# Side-chain substitutions in an antibody Fv directed at a bacterial deaminase

The target is a bacterial 2-iminobutanoate/2-iminopropanoate deaminase. Its binding site combines an alanine-rich helical surface, an acidic patch and neighbouring loops with accessible backbone groups.

Target sequence: MPRSVVSDPAAPEPVGPYSHAASGSGALLHLSGQTPIDPATQRLVEGDVEVQTRQVFANLGSVLAAAGRGFDDVVKVNVYLTDMADFAAMNAVYATMFTAPYPARTTVAVAGLPLGARVEIELIAGEHG

Starting antibody Fv: VH: EVQLLESGGGLVRPGGSLRLSCAASEFTFSDYEMVWVRQAPGKGLEWVSAIFDNGSYTYYADSVKSRFTISRDNSKNTLYLQMNSLRAEDTAVYYCARPPQENPNYIELWGRGTLVTVSS VL: QSVLTQPPSVSAAPGQKVAVSCSGSSSDGGRQHFSWYQQLPGTAPKLLIYDNSQRPSGIPDRFSGSKSGTSATLGITGLQTGDEADYYCGTLDADTLGTVFGGGTRLTVL

Co-folded model of the target and the binder:
Amino acid sequence: MPRSVVSDPAAPEPVGPYSHAASGSGALLHLSGQTPIDPATQRLVEGDVEVQTRQVFANLGSVLAAAGRGFDDVVKVNVYLTDMADFAAMNAVYATMFTAPYPARTTVAVAGLPLGARVEIELIAGEHG
Amino acid sequence: EVQLLESGGGLVRPGGSLRLSCAASEFTFSDYEMVWVRQAPGKGLEWVSAIFDNGSYTYYADSVKSRFTISRDNSKNTLYLQMNSLRAEDTAVYYCARPPQENPNYIELWGRGTLVTVSS
Amino acid sequence: QSVLTQPPSVSAAPGQKVAVSCSGSSSDGGRQHFSWYQQLPGTAPKLLIYDNSQRPSGIPDRFSGSKSGTSATLGITGLQTGDEADYYCGTLDADTLGTVFGGGTRLTVL
């Protein structure tokens, strides 16, 4: 289901692959946050935040698919980093995962993430159309 | 007006080295990813390398990996490309280019280019 | 790695409409964001279209972009002789995180 978006010219212009607001239709699916755990080994992937972000999105994609949904159904993304210096590397991977009109997004740095992960991402999706 | 001005091009023999510079002005250089794109004479555009705003991550096309090094000095608003072990196929106009802040999906600002000729 | 294929040339008369195609590979799952660049003779490229269909400030609405699956199209209406240029599509490659460009299309306005 394509997401519907709101754009407010009185608000600061989005400078990245996100929308001021996004909505879907139907029942919401709330996904638990995913860390960059490799499901085959049950351990955190080794590598920088680019590698970790790729694994996080692979894990989220697997959960979406199990629910009969895809990244095009996502309306909200929350990104958690342990260091904002990693934002650009996370965002480069992120930019390949969604198409306009983009989901809404929040990105923050946190004091820590499970298992020493550098990134964790959670999603909210609408119903598949 | 925002500008990107490349320099350092010229004639060099195969196996030689050359360092390109790109001076940025009229924007906060340290907020932006920077990119090098090249264009061989009569040919299309080829992405060469990128460096993130803080310099911590660099990426290279396979055709230049291990021979070229991208770097930046945010205190001087300058992007660099160190080119070693140059080959004839590296002959091109080299463009300094800037994607938008936080959106790597396209390139919004281009310099005028500097010509590198690798010839015996 | 993504591959973008463009026809080598297109032509049309002044005042007419032309479309420039860009065919991508299916390896990106259809999530490509196409951009289009105009390169006038002897000049640097200039952004025409980003995020598939958006125009930067200063680009007239006779330039349009669209995406269908893994393919993109640049439309130009009201052709002018000043539109003679090379046109490149581009996309961010998910594997390398660098930009991949199409081979370019030369537009001749006859």
């Amino acid at each position: 289901m394509p997401r519907s978006v709101v754009s407010d010219p009185a608000a600061p212009e989005p400078v990245g692959p996100y929308s001021h607001a996004a909505s879907g239709s139907g029942a919401l699916l709330h996904l638990s946050g995913q860390t960059p755990i490799d499901p085959a080994t049950q351990r955190l992937v080794e590598g920088d935040v680019e590698v970790q972000t790729r694994q996080v999105f692979a894990n989220l994609g697997s959960v979406l698919a199990a629910a009969g949904r895809g990244f095009d159904d996502v309306v909200k993304v929350n990104v958690y980093l342990t260091d904002m210096a990693d934002f650009a590397a996370m965002n480069a991977v992120y930019a390949t995962m969604f198409t306009a009109p983009y989901p809404a997004r929040t990105t923050v740095a946190v004091a820590g993430l499970p298992l020493g992960a550098r990134v964790e991402i959670e999603l909210i999706a609408g119903e598949h159309g | 007006e925002v500008q990107l001005l490349e320099s350092g091009g010229g004639l060099v023999r195969p196996g030689g080295s050359l360092r390109l510079s790109c001076a940025a002005s009229e924007f906060t250089f340290s907020d932006y990813e920077m990119v090098w794109v090249r264009q061989a004479p009569g040919k299309g555009l080829e992405w060469v390398s990128a460096i993130f705003d803080n310099g911590s991550y660099t990426y290279y096309a396979d055709s230049v990996k291990s021979r070229f090094t991208i770097s930046r000095d945010n205190s001087k608003n300058t992007l660099y490309l160190q080119m070693n072990s140059l080959r004839a196929e590296d002959t091109a106009v080299y463009y300094c280019a800037r994607p938008p802040q936080e959106n790597p999906n396209y390139i919004e600002l281009w310099g005028r280019g500097t010509l590198v000729t690798v010839s015996s | 790695q993504s591959v973008l294929t463009q026809p080598p040339s297109v032509s049309a008369a002044p005042g007419q409409k032309v479309a420039v195609s860009c065919s991508g590979s299916s390896s990106d799952g259809g999530r490509q964001h196409f951009s289009w660049y105009q390169q006038l003779p002897g000049t640097a490229p200039k952004l025409l279209i980003y995020d598939n269909s958006q125009r930067p400030s200063g680009i007239p609405d006779r330039f349009s972009g669209s995406k269908s699956g893994t393919s993109a199209t640049l439309g130009i209406t009201g052709l002018q002789t000043g539109d003679e240029a090379d046109y490149y599509c581009g996309t961010l490659d998910a594997d390398t995180l660098g930009t991949v460009f199409g081979g370019g299309t030369r537009l001749t306005v006859l």

All structures and binding outcomes here are computed, and none is measured. Binder residues carry the prefix VH or VL, and residues without one belong to the target. Numbering runs sequentially along each chain and follows no antibody scheme.

## 1. VH p.Tyr57Lys

Following VH p.Tyr57Lys, the Fv is predicted to bind more strongly than the starting design. The CDR-H2 tyrosine rests against Asp48 and Ala89, whereas lysine forms salt bridges with Asp48 and Glu50. Elsewhere, VL Asp51 gains contact with Ala100, and VH Asn54 loses its hydrogen bond to the Ala85 backbone. A flexible polar side chain may suit this acidic patch better than an aromatic ring, although the charge itself need not be responsible. This variant becomes the current lead.

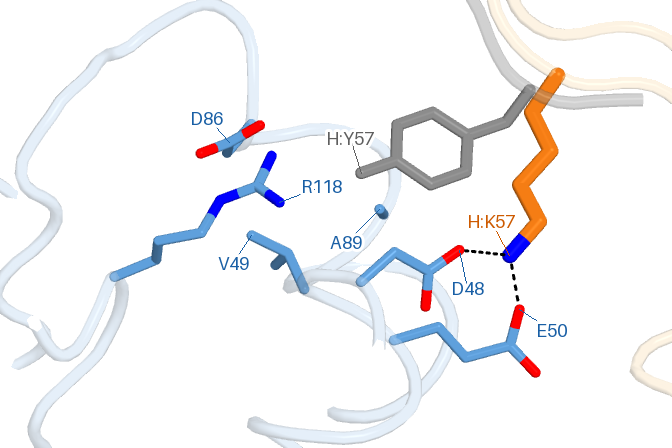
VH p.Tyr57Lys, with the old side chain in gray, the new one in orange, and target residues including Asp48, Glu50 and Ala89 in blue. Only one of the repeated predictions is pictured each time, with dashes for its possible hydrogen bonds; some don't hold up in repeat predictions, and the text doesn't count them.

## 2. VH p.Glu102Leu

Binding is evaluated for VH p.Glu102Leu, which is predicted to weaken it. In CDR-H3, both residues lie against Val15 and Phe87 and hydrogen-bond to Asn91 through their backbone. These unchanged contacts do not explain the decline, and the substitution is dropped.

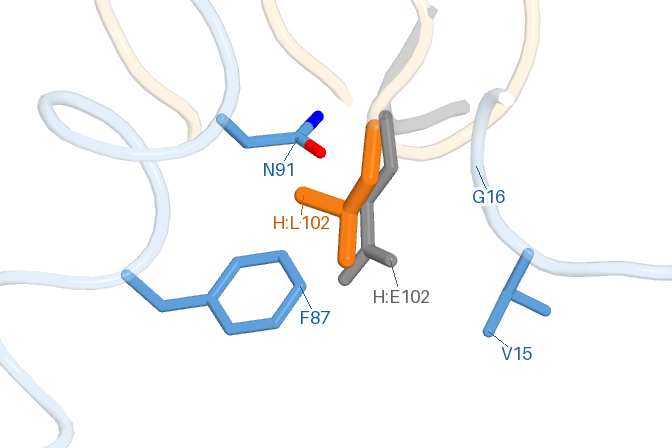
VH p.Glu102Leu beside target Val15, Gly16, Phe87 and Asn91.

## 3. VH p.Gln101Pro

Predicted affinity following VH p.Gln101Pro, with the current lead as reference, decreases. The CDR-H3 glutamine packs against Val15, while proline only grazes Val15 and Gly16. Proline also restricts backbone geometry and removes an amide hydrogen, which may matter more to this loop than the reduced packing. Glutamine stays.

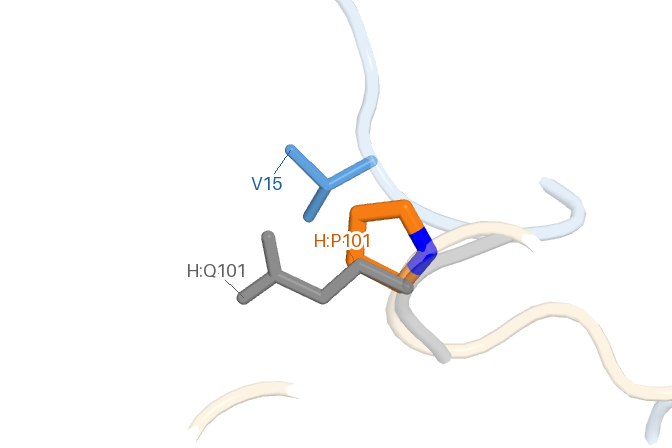
VH p.Gln101Pro beside target Val15.

## 4. VH p.Gln101Glu

Introducing VH p.Gln101Glu gives essentially no shift in modelled binding. Glutamate has nearly the shape of glutamine and keeps the contact with Val15. The added negative charge appears to be tolerated without benefit, and the current lead is unchanged.

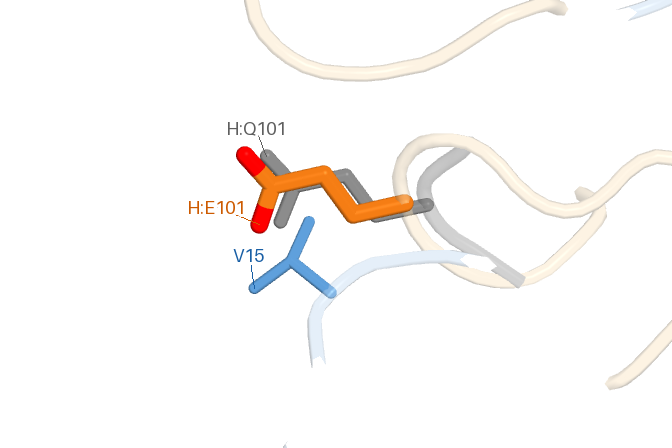
VH p.Gln101Glu with target Val15.

## 5. VH p.Phe52Met

Following VH p.Phe52Met, the Fv is expected to bind about as strongly as before. The CDR-H2 phenylalanine covers helical Ala88, Ala89 and Ala92, of which methionine retains only Ala88. VH Asn54 regains its bond to the Ala85 backbone, while VH Gln101 loses contact with Val15 and VL Asp51 with Ala100. These changes may offset one another, and a flexible nonpolar group seems acceptable against the alanine methyls. The substitution is not carried forward.

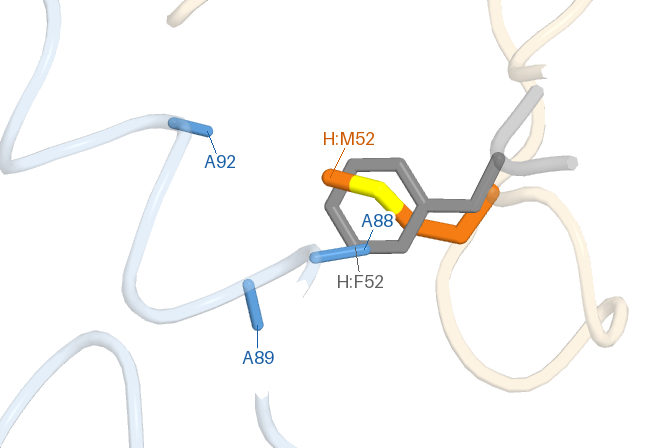
VH p.Phe52Met opposite target Ala88, Ala89 and Ala92.

## 6. VL p.Ala94Thr

Binding is computed for VL p.Ala94Thr, which impairs it. Like alanine, threonine at this CDR-L3 position touches Thr96 and hydrogen-bonds to Arg54 through its backbone. However, VL His33 loses its hydrogen bond to Tyr102, suggesting that the larger, branched side chain disturbs the interface indirectly. Alanine is retained.

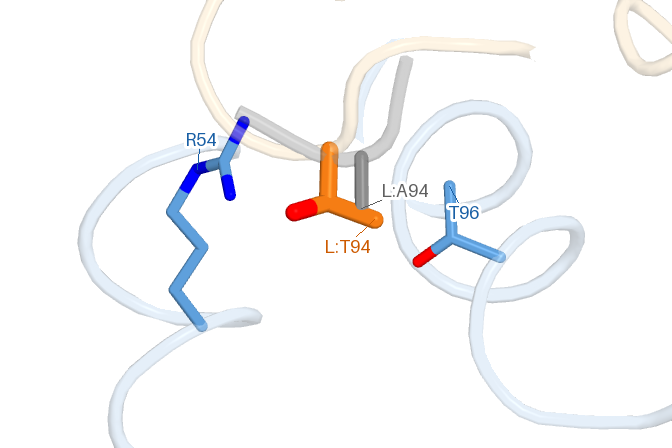
VL p.Ala94Thr with target Arg54 and Thr96.

## 7. VH p.Phe52Tyr

Relative to the current lead, modelled affinity falls following VH p.Phe52Tyr. The ring still meets Ala88 and Ala89 but leaves Ala92, and VL Asp51 loses contact with Ala100. Methionine loses these contacts too without a predicted penalty, so a likelier cause is the tyrosine hydroxyl, which finds no hydrogen-bond partner on this nonpolar surface. Phenylalanine stays.

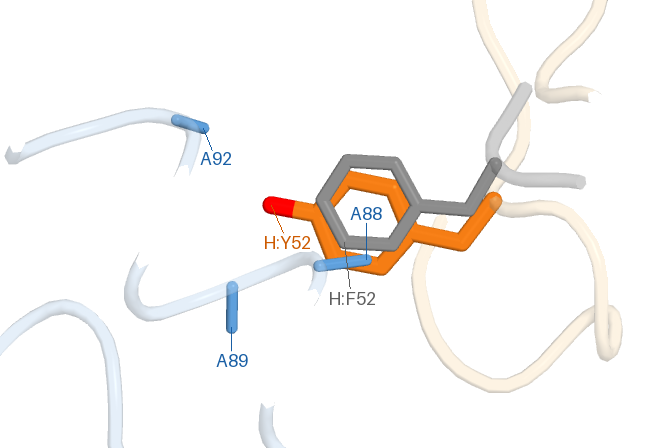
VH p.Phe52Tyr beside target Ala88, Ala89 and Ala92.

## 8. VL p.Asp51Trp

Introducing VL p.Asp51Trp produces a large decline in predicted binding. The CDR-L2 aspartate touches Ala100 and hydrogen-bonds to Tyr102. With tryptophan, the complex cannot be modelled reliably, so its contacts are unknown. The rigid indole may be hard to accommodate against this target loop, and the substitution is discarded.

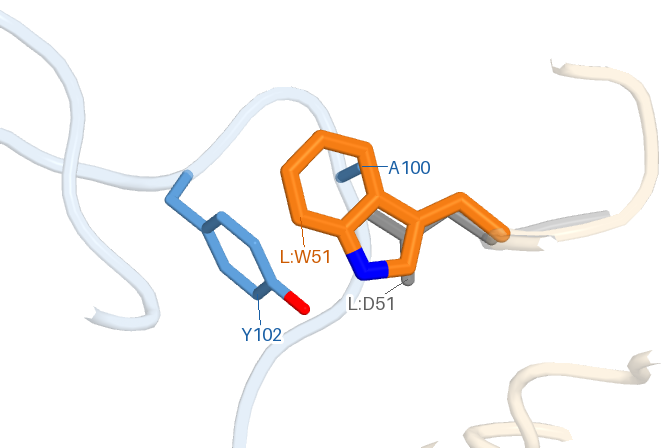
VL p.Asp51Trp with target Ala100 and Tyr102.

## 9. VL p.His33Asp

Following VL p.His33Asp, the Fv is predicted to bind more tightly. The CDR-L1 histidine lies against Phe98, Thr99 and Tyr102, with hydrogen bonds to Tyr102 and the Phe98 backbone. Aspartate keeps the Thr99 contact and the Tyr102 bond, but its backbone partner is Ala100. A compact carboxylate plausibly suits this loop because it can accept hydrogen bonds from both a backbone amide and a hydroxyl.

Other changes may contribute: VH Asn103 gains contact with Gly16, VL Leu92 reaches Ala95, and VH Asn105 switches its hydrogen bond from the Ala95 backbone to Tyr102. The substitution joins VH Lys57 in the current lead.

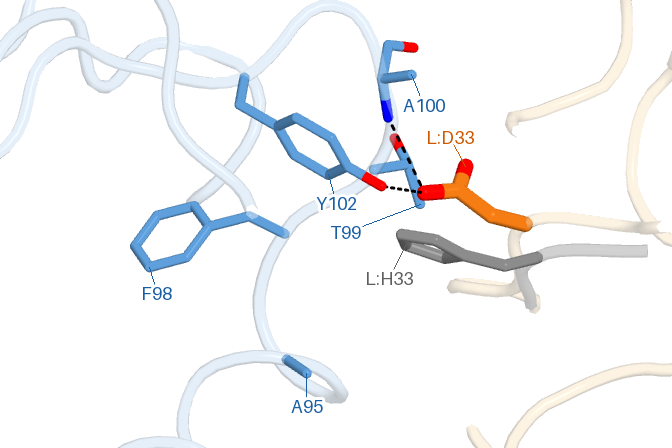
VL p.His33Asp among target Phe98, Thr99, Ala100 and Tyr102.

## 10. VL p.Asp51Arg

Binding is evaluated for VL p.Asp51Arg, which is predicted to strengthen it. Arginine preserves the packing against Ala100 and Tyr102 but gives up the aspartate's hydrogen bond to Tyr102. In CDR-H3, VH Asn103 now bonds to Tyr102, while VH Asn105 returns from Tyr102 to the Ala95 backbone. VH Glu102 gains a backbone-to-backbone hydrogen bond with Val15, and VH Gln101 loses its contact there.

Arginine forms no salt bridge with the target, so the benefit may come from this reorganized network, or from removing a negative charge near VL Asp33. Unlike tryptophan, it can also bend to fit. The substitution is added to the current lead.

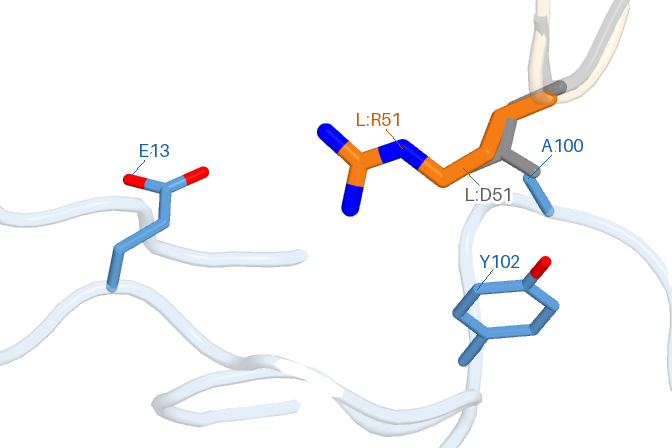
VL p.Asp51Arg with target Glu13, Ala100 and Tyr102.

## 11. VH p.Glu102Gly

Predicted affinity following VH p.Glu102Gly is maintained at about the level of the current lead. Glycine keeps the backbone hydrogen bond to Asn91 but loses the backbone bond with Val15 and the packing against Val15 and Phe87. VH Gln101 regains contact with Val15, perhaps compensating. The glutamate side chain thus appears dispensable, which suggests that leucine carries a penalty of its own here. The current lead is unchanged.

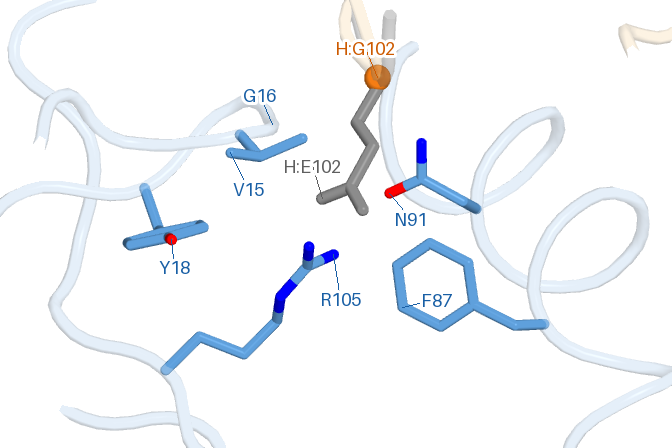
VH p.Glu102Gly with target residues including Val15, Phe87 and Asn91.

## 12. VL p.Asp33Trp

Introducing VL p.Asp33Trp brings a steep drop in computed binding. In the current lead, aspartate sits against Thr99 and Tyr102 and hydrogen-bonds to both, as well as to the Ala100 backbone. The tryptophan variant has no dependable binding geometry. An indole cannot replace the acceptor oxygens of a carboxylate and probably crowds the loop, so aspartate is kept.

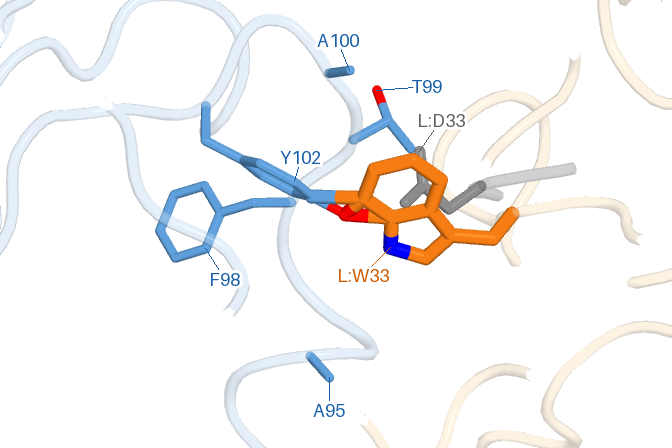
VL p.Asp33Trp beside target Phe98, Thr99, Ala100 and Tyr102.

## 13. VH p.Lys57Arg

Following VH p.Lys57Arg, the Fv is expected to bind about as well as the current lead. Arginine preserves the salt bridges with Asp48 and Glu50 and adds contact with Ala89, while the VL Asp95 backbone loses its hydrogen bond to Arg54. Either basic residue seems to suit the acidic patch, and lysine remains.

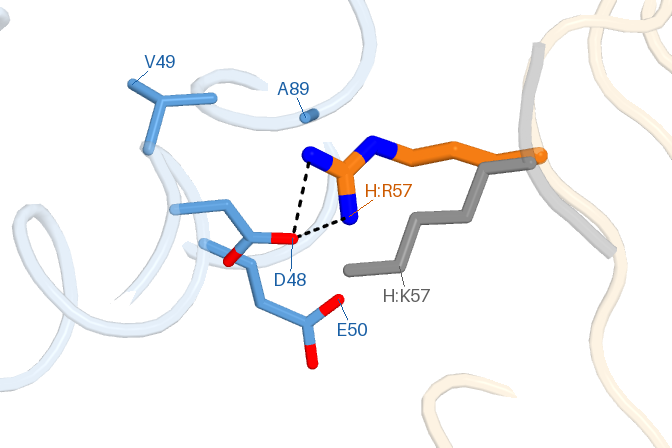
VH p.Lys57Arg with target Asp48, Val49, Glu50 and Ala89.

## 14. VH p.Lys57Gln

Binding is modelled for VH p.Lys57Gln, which neither helps nor hurts it appreciably. The salt bridges disappear, and glutamine only brushes Asp48 and Glu50. Positive charge therefore appears unnecessary in this background, and the predicted gain in trial 1 may owe as much to removing tyrosine as to pairing charges. Exposed salt bridges often contribute little, because forming them costs interactions with water. The current lead keeps lysine.

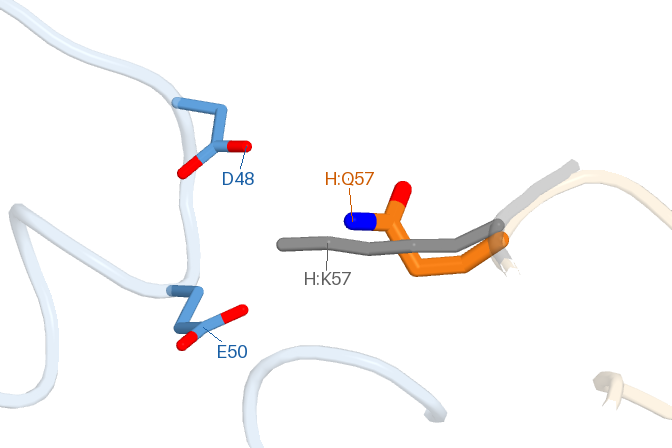
VH p.Lys57Gln opposite target Asp48 and Glu50.

## 15. VL p.Leu97Pro

Against the current lead, predicted affinity decreases sharply following VL p.Leu97Pro. The CDR-L3 leucine nestles against helical Glu50, Ala92 and Val93, whereas the proline variant cannot be placed on the target with confidence. Proline lacks the reach of leucine and may also distort the loop. It is not adopted.

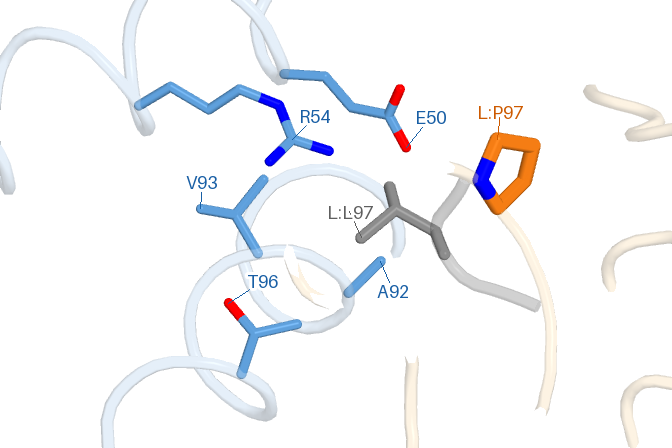
VL p.Leu97Pro with target residues including Glu50, Ala92 and Val93.

## 16. VH p.Pro100Arg

Introducing VH p.Pro100Arg results in a large loss of predicted binding. The CDR-H3 proline makes only glancing contact with Val15, while arginine forms a salt bridge with Glu13. VH Gln101 gains contact with Val15, and new hydrogen bonds join VH Asn103 to the Val15 backbone and VH Tyr106 to Tyr102. In exchange, VH Phe52 leaves Ala92, VH Asn103 leaves Pro17, and VH Glu102 loses its backbone bond with Val15.

This exchange does not readily explain so large an effect. Proline may hold CDR-H3 in a shape that fits the site, and it is retained.

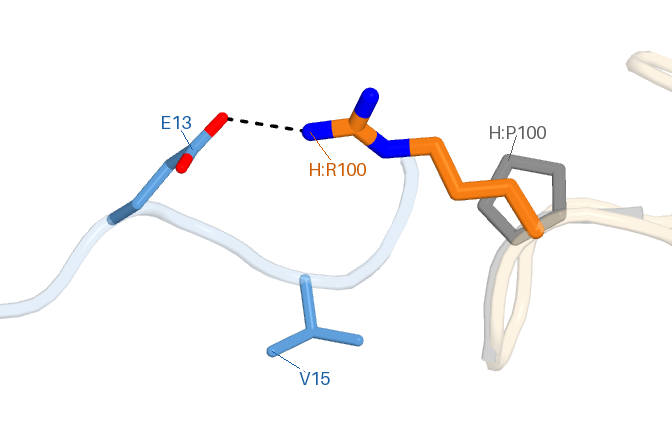
VH p.Pro100Arg beside target Glu13 and Val15.

## Final design and target preferences

The best design combines VH p.Tyr57Lys, VL p.His33Asp and VL p.Asp51Arg. It is predicted to bind far better than the starting Fv, and its interface is modelled with confidence.

Final sequence: VH: EVQLLESGGGLVRPGGSLRLSCAASEFTFSDYEMVWVRQAPGKGLEWVSAIFDNGSKTYYADSVKSRFTISRDNSKNTLYLQMNSLRAEDTAVYYCARPPQENPNYIELWGRGTLVTVSS VL: QSVLTQPPSVSAAPGQKVAVSCSGSSSDGGRQDFSWYQQLPGTAPKLLIYRNSQRPSGIPDRFSGSKSGTSATLGITGLQTGDEADYYCGTLDADTLGTVFGGGTRLTVL

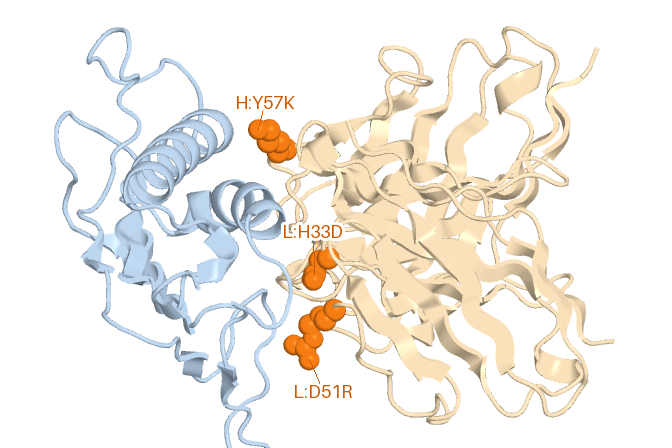
The final complex, with the target in pale blue, the binder in pale orange and the side chains that differ from the start as orange spheres.

At the target loop bearing Thr99, Ala100 and Tyr102, the predictions favor a small hydrogen-bond acceptor, aspartate, at VL 33, together with a flexible arginine at VL 51. Facing Asp48 and Glu50, they favor a flexible polar residue at VH 57, where lysine, arginine and glutamine perform similarly.

On the helical surface, they favor nonpolar side chains: phenylalanine or methionine at VH 52, leucine at VL 97 and a small alanine at VL 94. Near Val15, CDR-H3 seems to depend largely on its backbone shape, with proline preferred at VH 100, glutamine or glutamate at VH 101, and glutamate or glycine at VH 102.

The predictions weigh most heavily against tryptophan at VL 33 or VL 51, proline at VL 97 and arginine at VH 100. They also disfavor tyrosine at VH 52 or VH 57, threonine at VL 94, proline at VH 101 and leucine at VH 102. Overall, they favor polar groups that fit the target's loops and nonpolar cover for its alanine-rich helix, with the shapes of the antibody loops preserved.